The target is the MPN domain of the UPF0758 protein lpl2409 from Legionella pneumophila.

Target sequence: RLSNTQQTYAFLKKRLRDYKNETFAALFLDNQHRIIAYEELFSGTINTATVYPRPIVERVLQLNAAALILAHNHPSGLSDASQQDLAITERIRDALDLVDARLLDHIVIGDNEVYSIFAENKWA

Starting nanobody, numbered sequentially along the chain: QVQLQESGGGLVQPGGSLRLSCAASGSISSSALMGWYRQPPGKQREWVATIFSMGFTDYADSVKGRFAISRDNAKNTVYLQMNDLKPEDTAVYYCNADTGRSESWGQGTQVTVSS

The predicted pose of the binder on its target:
Amino acid sequence: RLSNTQQTYAFLKKRLRDYKNETFAALFLDNQHRIIAYEELFSGTINTATVYPRPIVERVLQLNAAALILAHNHPSGLSDASQQDLAITERIRDALDLVDARLLDHIVIGDNEVYSIFAENKWA
Amino acid sequence: QVQLQESGGGLVQPGGSLRLSCAASGSISSSALMGWYRQPPGKQREWVATIFSMGFTDYADSVKGRFAISRDNAKNTVYLQMNDLKPEDTAVYYCNADTGRSESWGQGTQVTVSS
């Protein structure tokens, strides 16, 4: 499981780090937390008006996913999560709980580092 | 340290196929994110395909449906099957191995698709 986490971080960095706009993506997982899909869901300024649960929930149901890892990049290169990032994460987590899907983490991609919102904010 | 060696490049006509191979030294393929990149003439290196140790694969839009990445754990080898090749696929193709802590690149193999 630890080697899968390292591969996931490496993958997300390679996919998202060099985008010039903020890009919001998800890894969709099955009940055994195996990756079944990667999708880039929103692009452009990321805030609670531009990133919202409905398209994410629709894809969860269409893919029959049991869990998700969210990710987005900061073109500035800074990996610290903003208050908007935290608000978006909570909103999506609550929506996924209602449809029995589990949000496992939200990863922020900077130039050199990856920031795990769940680990750094002690979310359950 | 991991060493990667690509092979299988060459000259091919549009619509043709090639299979690239990436042989890895050591037991890297079971724990590393493996991938293929390419550098077209006069352009920056671009991502082509990725394969996780557990088998999940992902592709750049420009090659999706035409290229297939795979792995053979017994041979410590990753493959890129390239079908329906187009002139824009002309590039040096590089194999990449990423453990999260370190990254290894091959020397590259030239693929030329003549129009």

All the structures and binding effects here are computed rather than measured, so they may be mistaken.

## Design 1

We begin with S31Y/F52N/N96D/G100T. The nanobody's Phe52 rests against the target's Gln7, Thr8, Phe11 and Ile35, and its Asn96 hydrogen-bonds to target Lys14. Ser31 only grazes target Gln7, as Gly100 does Gln6 and Ala10.

This design is predicted to bind far more weakly, and no reliable pose emerges. Trading a well-packed ring for a small polar amide is a plausible cause, though four mutations share the blame. The starting nanobody remains our parent sequence, the best so far and the one we mutate next.

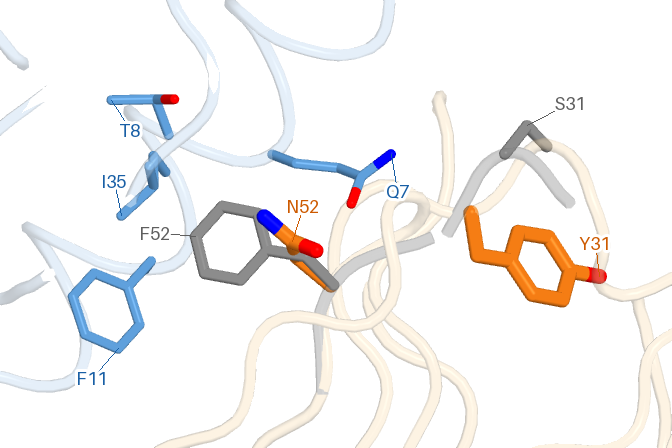
F52N and S31Y are overlaid on the parent's pose, with old side chains gray, new ones orange, and target Gln7, Thr8, Phe11 and Ile35 blue. Only one of the repeated predictions is pictured each time, with dashes for its possible hydrogen bonds; only those that persist from model to model count as bonds in the text.

## Design 2

Next comes L33F/F52L/S53R/T99I. Besides Phe52, this changes Leu33, which lies against target Ala10 and Phe11, Ser53, which hydrogen-bonds to target Gln7, and Thr99, which brushes target Gln6.

We expect a much weaker binder, and keep the parent sequence. There is no dependable structure to inspect, but phenylalanine and arginine may be too bulky so close to the target's helix.

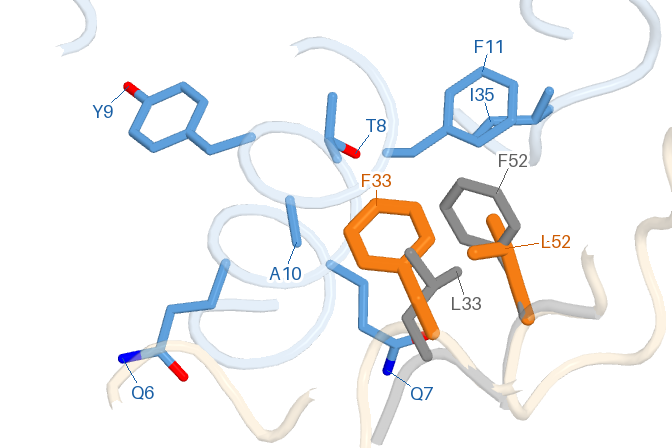
L33F and F52L on the parent's pose, near target Gln7, Ala10, Phe11 and Ile35.

## Design 3

L33P/N96H/R101I/E103I changes Leu33, over target Ala10 and Phe11, along with three CDR3 residues. Asn96 and Glu103 hold target Lys14 by a hydrogen bond and a salt bridge, while Arg101 skims target Gln6.

The set is predicted to diminish binding sharply, leaving the nanobody's placement uncertain, so we drop it. Proline may distort CDR1, and isoleucine cannot pair with the lysine's charge.

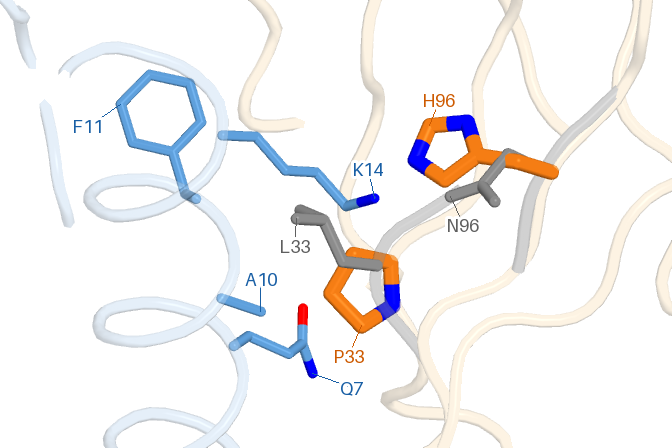
L33P and N96H on the parent's pose, beside target Ala10, Phe11 and Lys14.

## Design 4

Now consider S31G/F52L/S53G/M54D. The nanobody's Ser31 grazes target Gln7, and Ser53 hydrogen-bonds to it. In CDR2, Phe52 covers target Gln7, Thr8, Phe11 and Ile35, and Met54 also leans on that isoleucine.

This design is predicted to bind more tightly, and it becomes the parent sequence. Gly31 makes a backbone-to-backbone hydrogen bond with target Leu2, while Gly53 and Ser30 make backbone hydrogen bonds to target Gln7. Leu52 holds on to target Phe11, now joined by the nanobody's Phe56, and Asp54 only skims target Arg34 and Ile35.

The glycines may let the loops settle closer, with backbone bonds making up for lost packing, but no single mutation can take the credit. Notice that F52L also appears in design 2, with different companions and the opposite result.

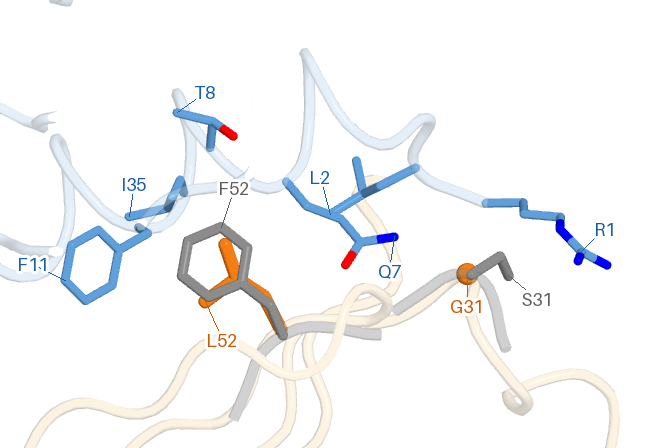
F52L and S31G with target Leu2, Gln7, Phe11 and Ile35.

## Design 5

On this background we try L33I/G53S/F56Y/T99V. Leu33 contacts target Ala10, Phe11 and Lys14, and Gly53 bonds to target Gln7. Phe56 spans target Phe11, Ile35, Ala37 and Tyr38, while Thr99 brushes target Arg1 and Leu2.

The result is expected to be a weaker binder and is not carried forward. The pose shifts. Ile33 adds a contact with target Gln7 and Ser53 bonds to it, but Tyr56 retains only target Ile35. The bonds from Ser30 and Gly31 disappear, as does Thr50's contact with target Phe11.

Framework Tyr37 now meets target Lys14 and bonds to target Arg17, but the nanobody's Arg45 comes close to that same positive arginine. Even conservative mutations, it seems, can together unseat the loops.

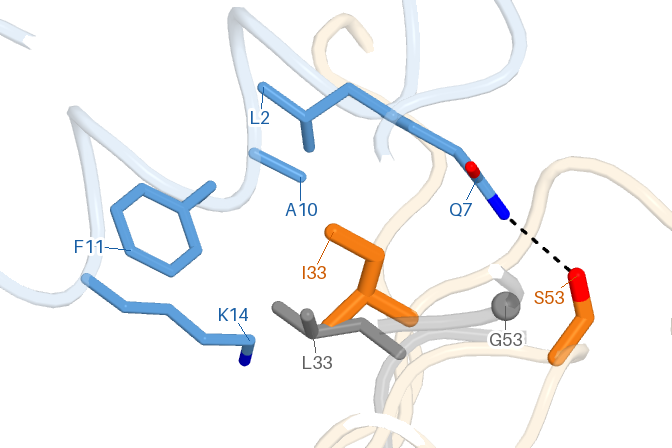
L33I and G53S with target Gln7, Ala10, Phe11 and Lys14.

## Design 6

In S29D/G31D/D54I/D58W, Ser29 has no steady partner, and Asp54 lightly touches target Arg34 and Ile35. Gly31 bonds to target Leu2, and Asp58 sits against target Phe11 while forming a salt bridge with target Arg15.

These mutations are predicted to diminish binding greatly, and the parent sequence stays. Without a trustworthy pose, we can only suspect the loss of the flexible glycine or the size of the tryptophan.

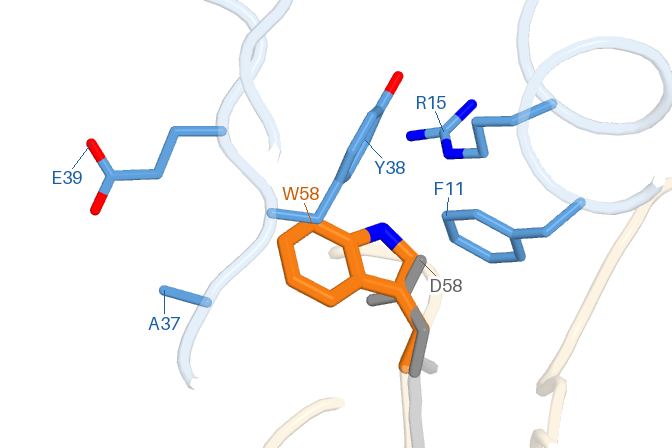
D58W with target Phe11, Arg15 and Tyr38.

## Design 7

S30P/L33I/L52N/F56M alters Ser30, with its backbone bond to target Gln7, and three nanobody side chains gathered around target Phe11: Leu33, Leu52 and Phe56.

The prediction is a far weaker binder with no settled pose, so we set it aside. Reshaping the hydrophobic cover of that ring probably costs packing, and proline may restrict CDR1.

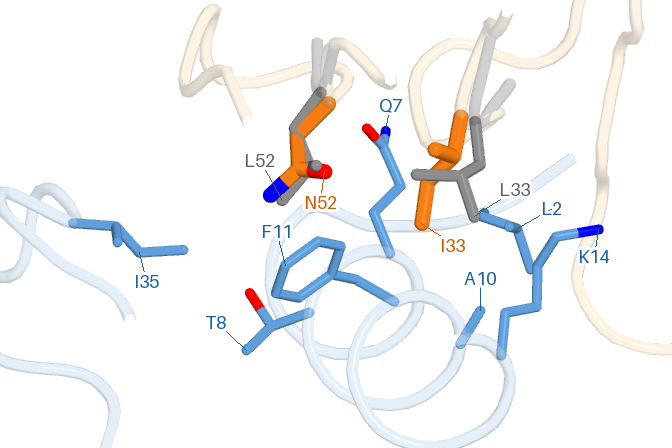
L33I and L52N on the parent's pose, around target Gln7, Phe11 and Ile35.

## Design 8

Take G31F/T50K/F56Y/T99P. Gly31 bonds to target Leu2, and Thr99 grazes the same end of the target chain. Thr50 and Phe56 both touch target Phe11, with Phe56 reaching the neighboring strand.

This variant is predicted to bind much more weakly and is discarded. It cannot be placed reliably, but a lysine at 50 could bury a charge beside the target's aromatic ring, on an already positive surface.

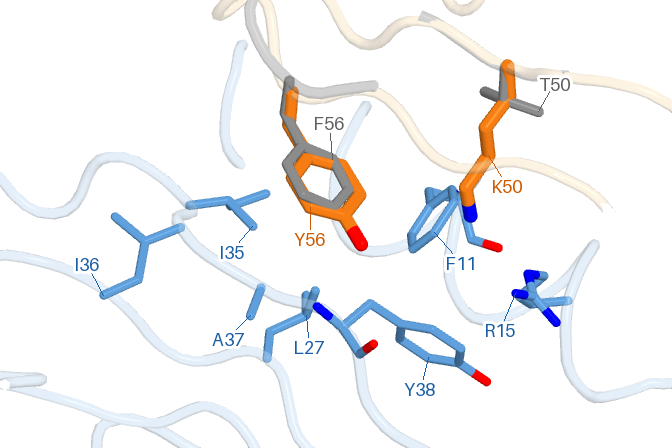
F56Y and T50K on the parent's pose, near target Phe11, Arg15, Ile35 and Tyr38.

## Design 9

With G31S/L52Y/G100K/E103D, we change Gly31 and Gly100, which respectively bond to and brush target Leu2. We also change Leu52, against target Phe11, and Glu103, paired with target Lys14.

We expect a far weaker binder, with no clear pose, and the parent sequence stands. Both serine at 31 and a ring at 52 fit the starting nanobody, so the old contacts do not readily explain this. The added positive charge or the shorter acid may contribute.

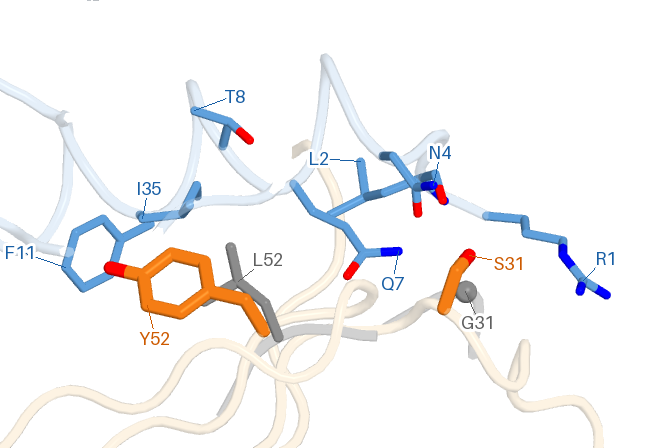
L52Y and G31S on the parent's pose, with target Leu2, Gln7 and Phe11.

## Design 10

G31V/L33S/D58E/T99D involves Gly31 and Thr99, both by target Leu2. It also replaces Leu33, on target Ala10, Phe11 and Lys14, and Asp58, the partner of target Arg15.

Together they are predicted to diminish binding severely, and none is kept. The pose is unresolved. Serine likely leaves the helix poorly covered, and branched valine may not adopt glycine's backbone shape.

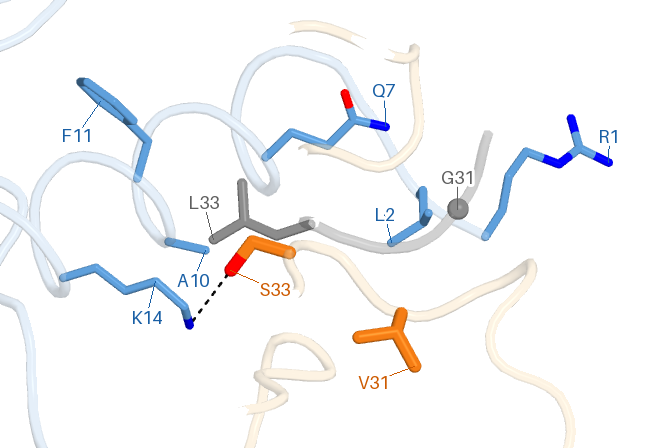
L33S and G31V with target Leu2, Ala10, Phe11 and Lys14.

## Design 11

Our next set is L52I/D58F/G100W/E103Y. Leu52 and Asp58 touch target Phe11, and Gly100 skims target Leu2. Asp58 and Glu103 form salt bridges with target Arg15 and Lys14, respectively.

This design is predicted to bind far more weakly, without a convincing pose, so the parent sequence holds. Giving up both bridges while adding three large rings may be too much at once.

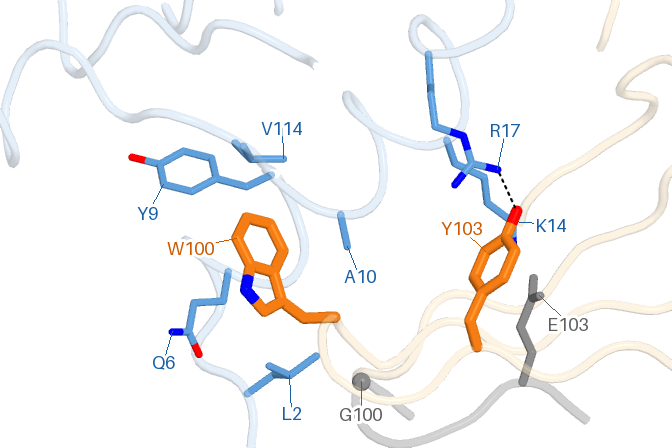
G100W and E103Y with target Leu2, Gln6, Ala10 and Lys14.

## Design 12

Now look at F56W/D58Y/Y59P/N96L. Phe56 lies across target Phe11, Ile35, Ala37 and Tyr38, and Asp58 touches target Phe11 and pairs with Arg15. The nanobody's Tyr59 and Asn96 only graze target Arg15 and Lys14, respectively.

The combination is predicted to boost binding, making it the new parent sequence. Trp56 covers target Phe11, Ile35 and Tyr38, and Tyr58 meets target Phe11 and Tyr38. Leu96 lies against target Lys14, Pro59 has no lasting contact, and Leu52 loosens from target Phe11.

Broader aromatic and hydrophobic packing plausibly outweighs the lost salt bridge, although we cannot separate the four effects. So a ring at 58 can be accommodated, which designs 6 and 11 could not tell us.

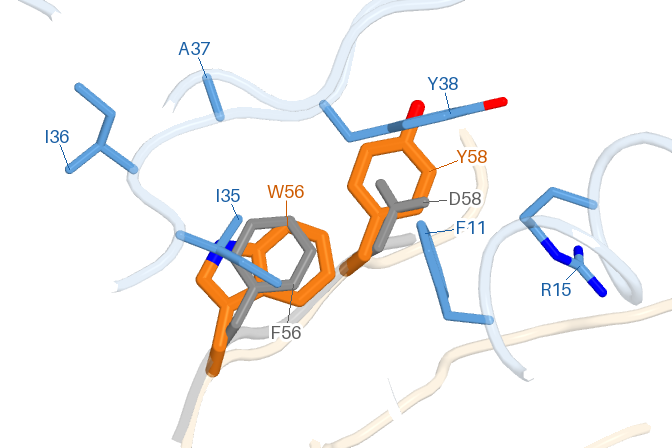
F56W and D58Y with target Phe11, Arg15, Ile35 and Tyr38.

## Design 13

From there we make S30L/G31T/W56F/D98Y. Ser30 and Gly31 have backbone bonds to target Gln7 and Leu2, and Trp56 covers target Phe11, Ile35 and Tyr38. Asp98 rests on target Lys14 and pairs with its charge.

A much weaker binder is expected, and we leave it behind. No firm pose is available, but losing the charge pair while disturbing CDR1 is a reasonable explanation.

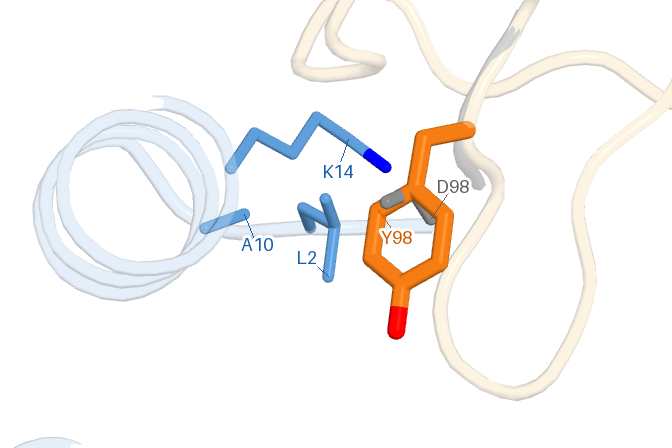
D98Y on the parent's pose, near target Leu2, Ala10 and Lys14.

## Design 14

In G31L/L33G/D98M/T99P, Gly31 and Thr99 are bonded backbone to backbone with target Leu2 and Arg1, respectively. Leu33 sits on the target's helix, and Asp98 pairs with target Lys14.

The changes are predicted to diminish binding steeply, leaving no credible pose, and are dropped. Glycine removes a packing side chain, methionine removes a charge, and proline constrains the backbone. Any of these could matter.

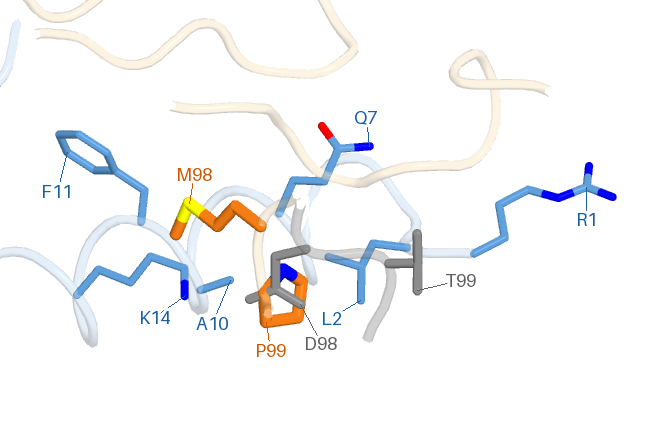
D98M and T99P on the parent's pose, with target Arg1, Leu2 and Lys14.

## Design 15

G31M/A32L/L33E/D98W rewrites a stretch of CDR1, where Gly31 bonds to target Leu2, Ala32 brushes target Gln7, and Leu33 covers target Ala10, Phe11 and Lys14. It also replaces Asp98, that lysine's partner.

This nanobody is predicted to bind much more weakly, and the parent sequence is unchanged. Its position is uncertain, but glutamate probably suits the nonpolar patch poorly, and tryptophan offers the lysine no countercharge.

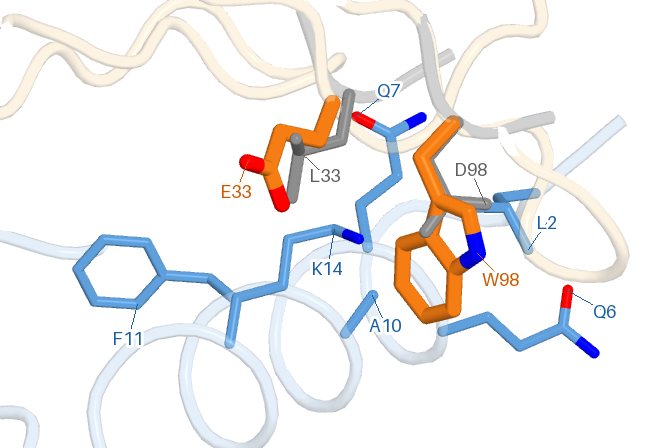
L33E and D98W on the parent's pose, beside target Ala10, Phe11 and Lys14.

## Design 16

Consider G31A/L33Y/L52S/L96W. Gly31 bonds to target Leu2, and Leu52 now only skims target Gln7, Phe11 and Ile35. Leu33 and Leu96 both press against the target's helix at Lys14.

We expect a far weaker binder and do not keep it. With no secure pose, our best guess is that two large rings overfill spaces that leucines fit.

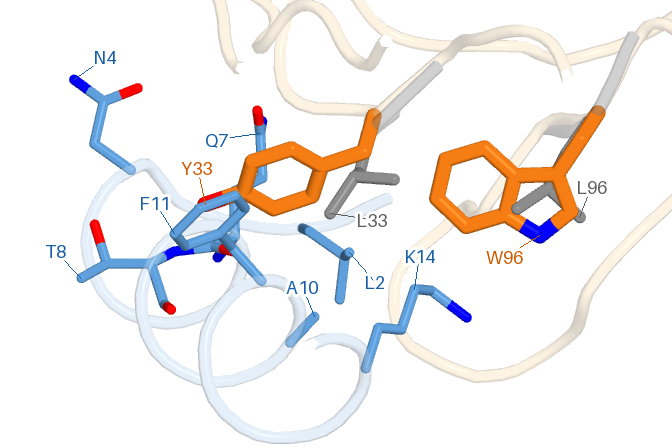
L33Y and L96W on the parent's pose, near target Gln7, Ala10, Phe11 and Lys14.

## Design 17

S30N/L33A/L96K/D98G changes Ser30, bonded to target Gln7, and three nanobody residues around target Lys14: Leu33, Leu96 and the salt-bridging Asp98.

The design is predicted to bind far more weakly, has no reliable pose, and is set aside. Target Lys14 would lose nonpolar cover and an acidic partner while gaining a positive neighbor, which likely disfavors the complex.

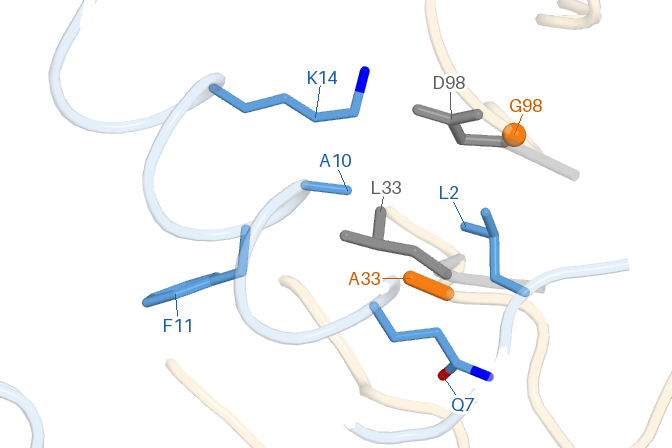
L33A and D98G on the parent's pose, with target Ala10, Phe11 and Lys14.

## What the predictions favor

The best overall is design 12, which carries S31G/F52L/S53G/M54D from design 4 plus F56W/D58Y/Y59P/N96L. It is predicted to bind far more tightly than the starting nanobody, with a confidently modelled interface.

Final sequence: QVQLQESGGGLVQPGGSLRLSCAASGSISSGALMGWYRQPPGKQREWVATILGDGWTYPADSVKGRFAISRDNAKNTVYLQMNDLKPEDTAVYYCLADTGRSESWGQGTQVTVSS

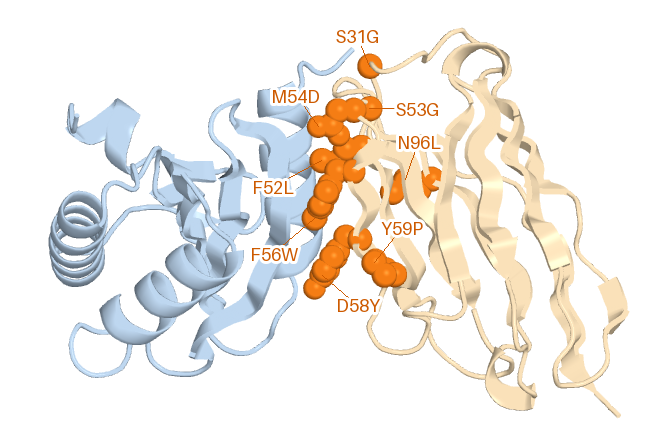
The whole final complex, with the target pale blue, the nanobody pale orange, and side chains that differ from the start as orange spheres.

So what does this target want? The predictions favor a hydrophobic cover for its Phe11 and the adjacent Ile35 and Tyr38, supplied by the nanobody's Leu33, Thr50, Trp56 and Tyr58. Around target Lys14, they favor leucines at 33 and 96 for packing, with Asp98 and Glu103 to meet the charge. Target Arg15 rests against framework Trp47 and can do without its salt bridge.

The models also favor close backbone contact with the start of the target chain. Glycines at 31 and 53, together with Ser30 and Thr99, provide hydrogen bonds to target Arg1, Leu2 and Gln7.

Because the mutations always come in groups, the warnings are patterns and not isolated effects. Every design that replaces Gly31, Leu33, Asp98 or Glu103 is predicted to bind more weakly. The predictions therefore favor avoiding a side chain at 31, keeping leucine's size and shape at 33, and preserving both acids beside target Lys14 without adding positive charge nearby.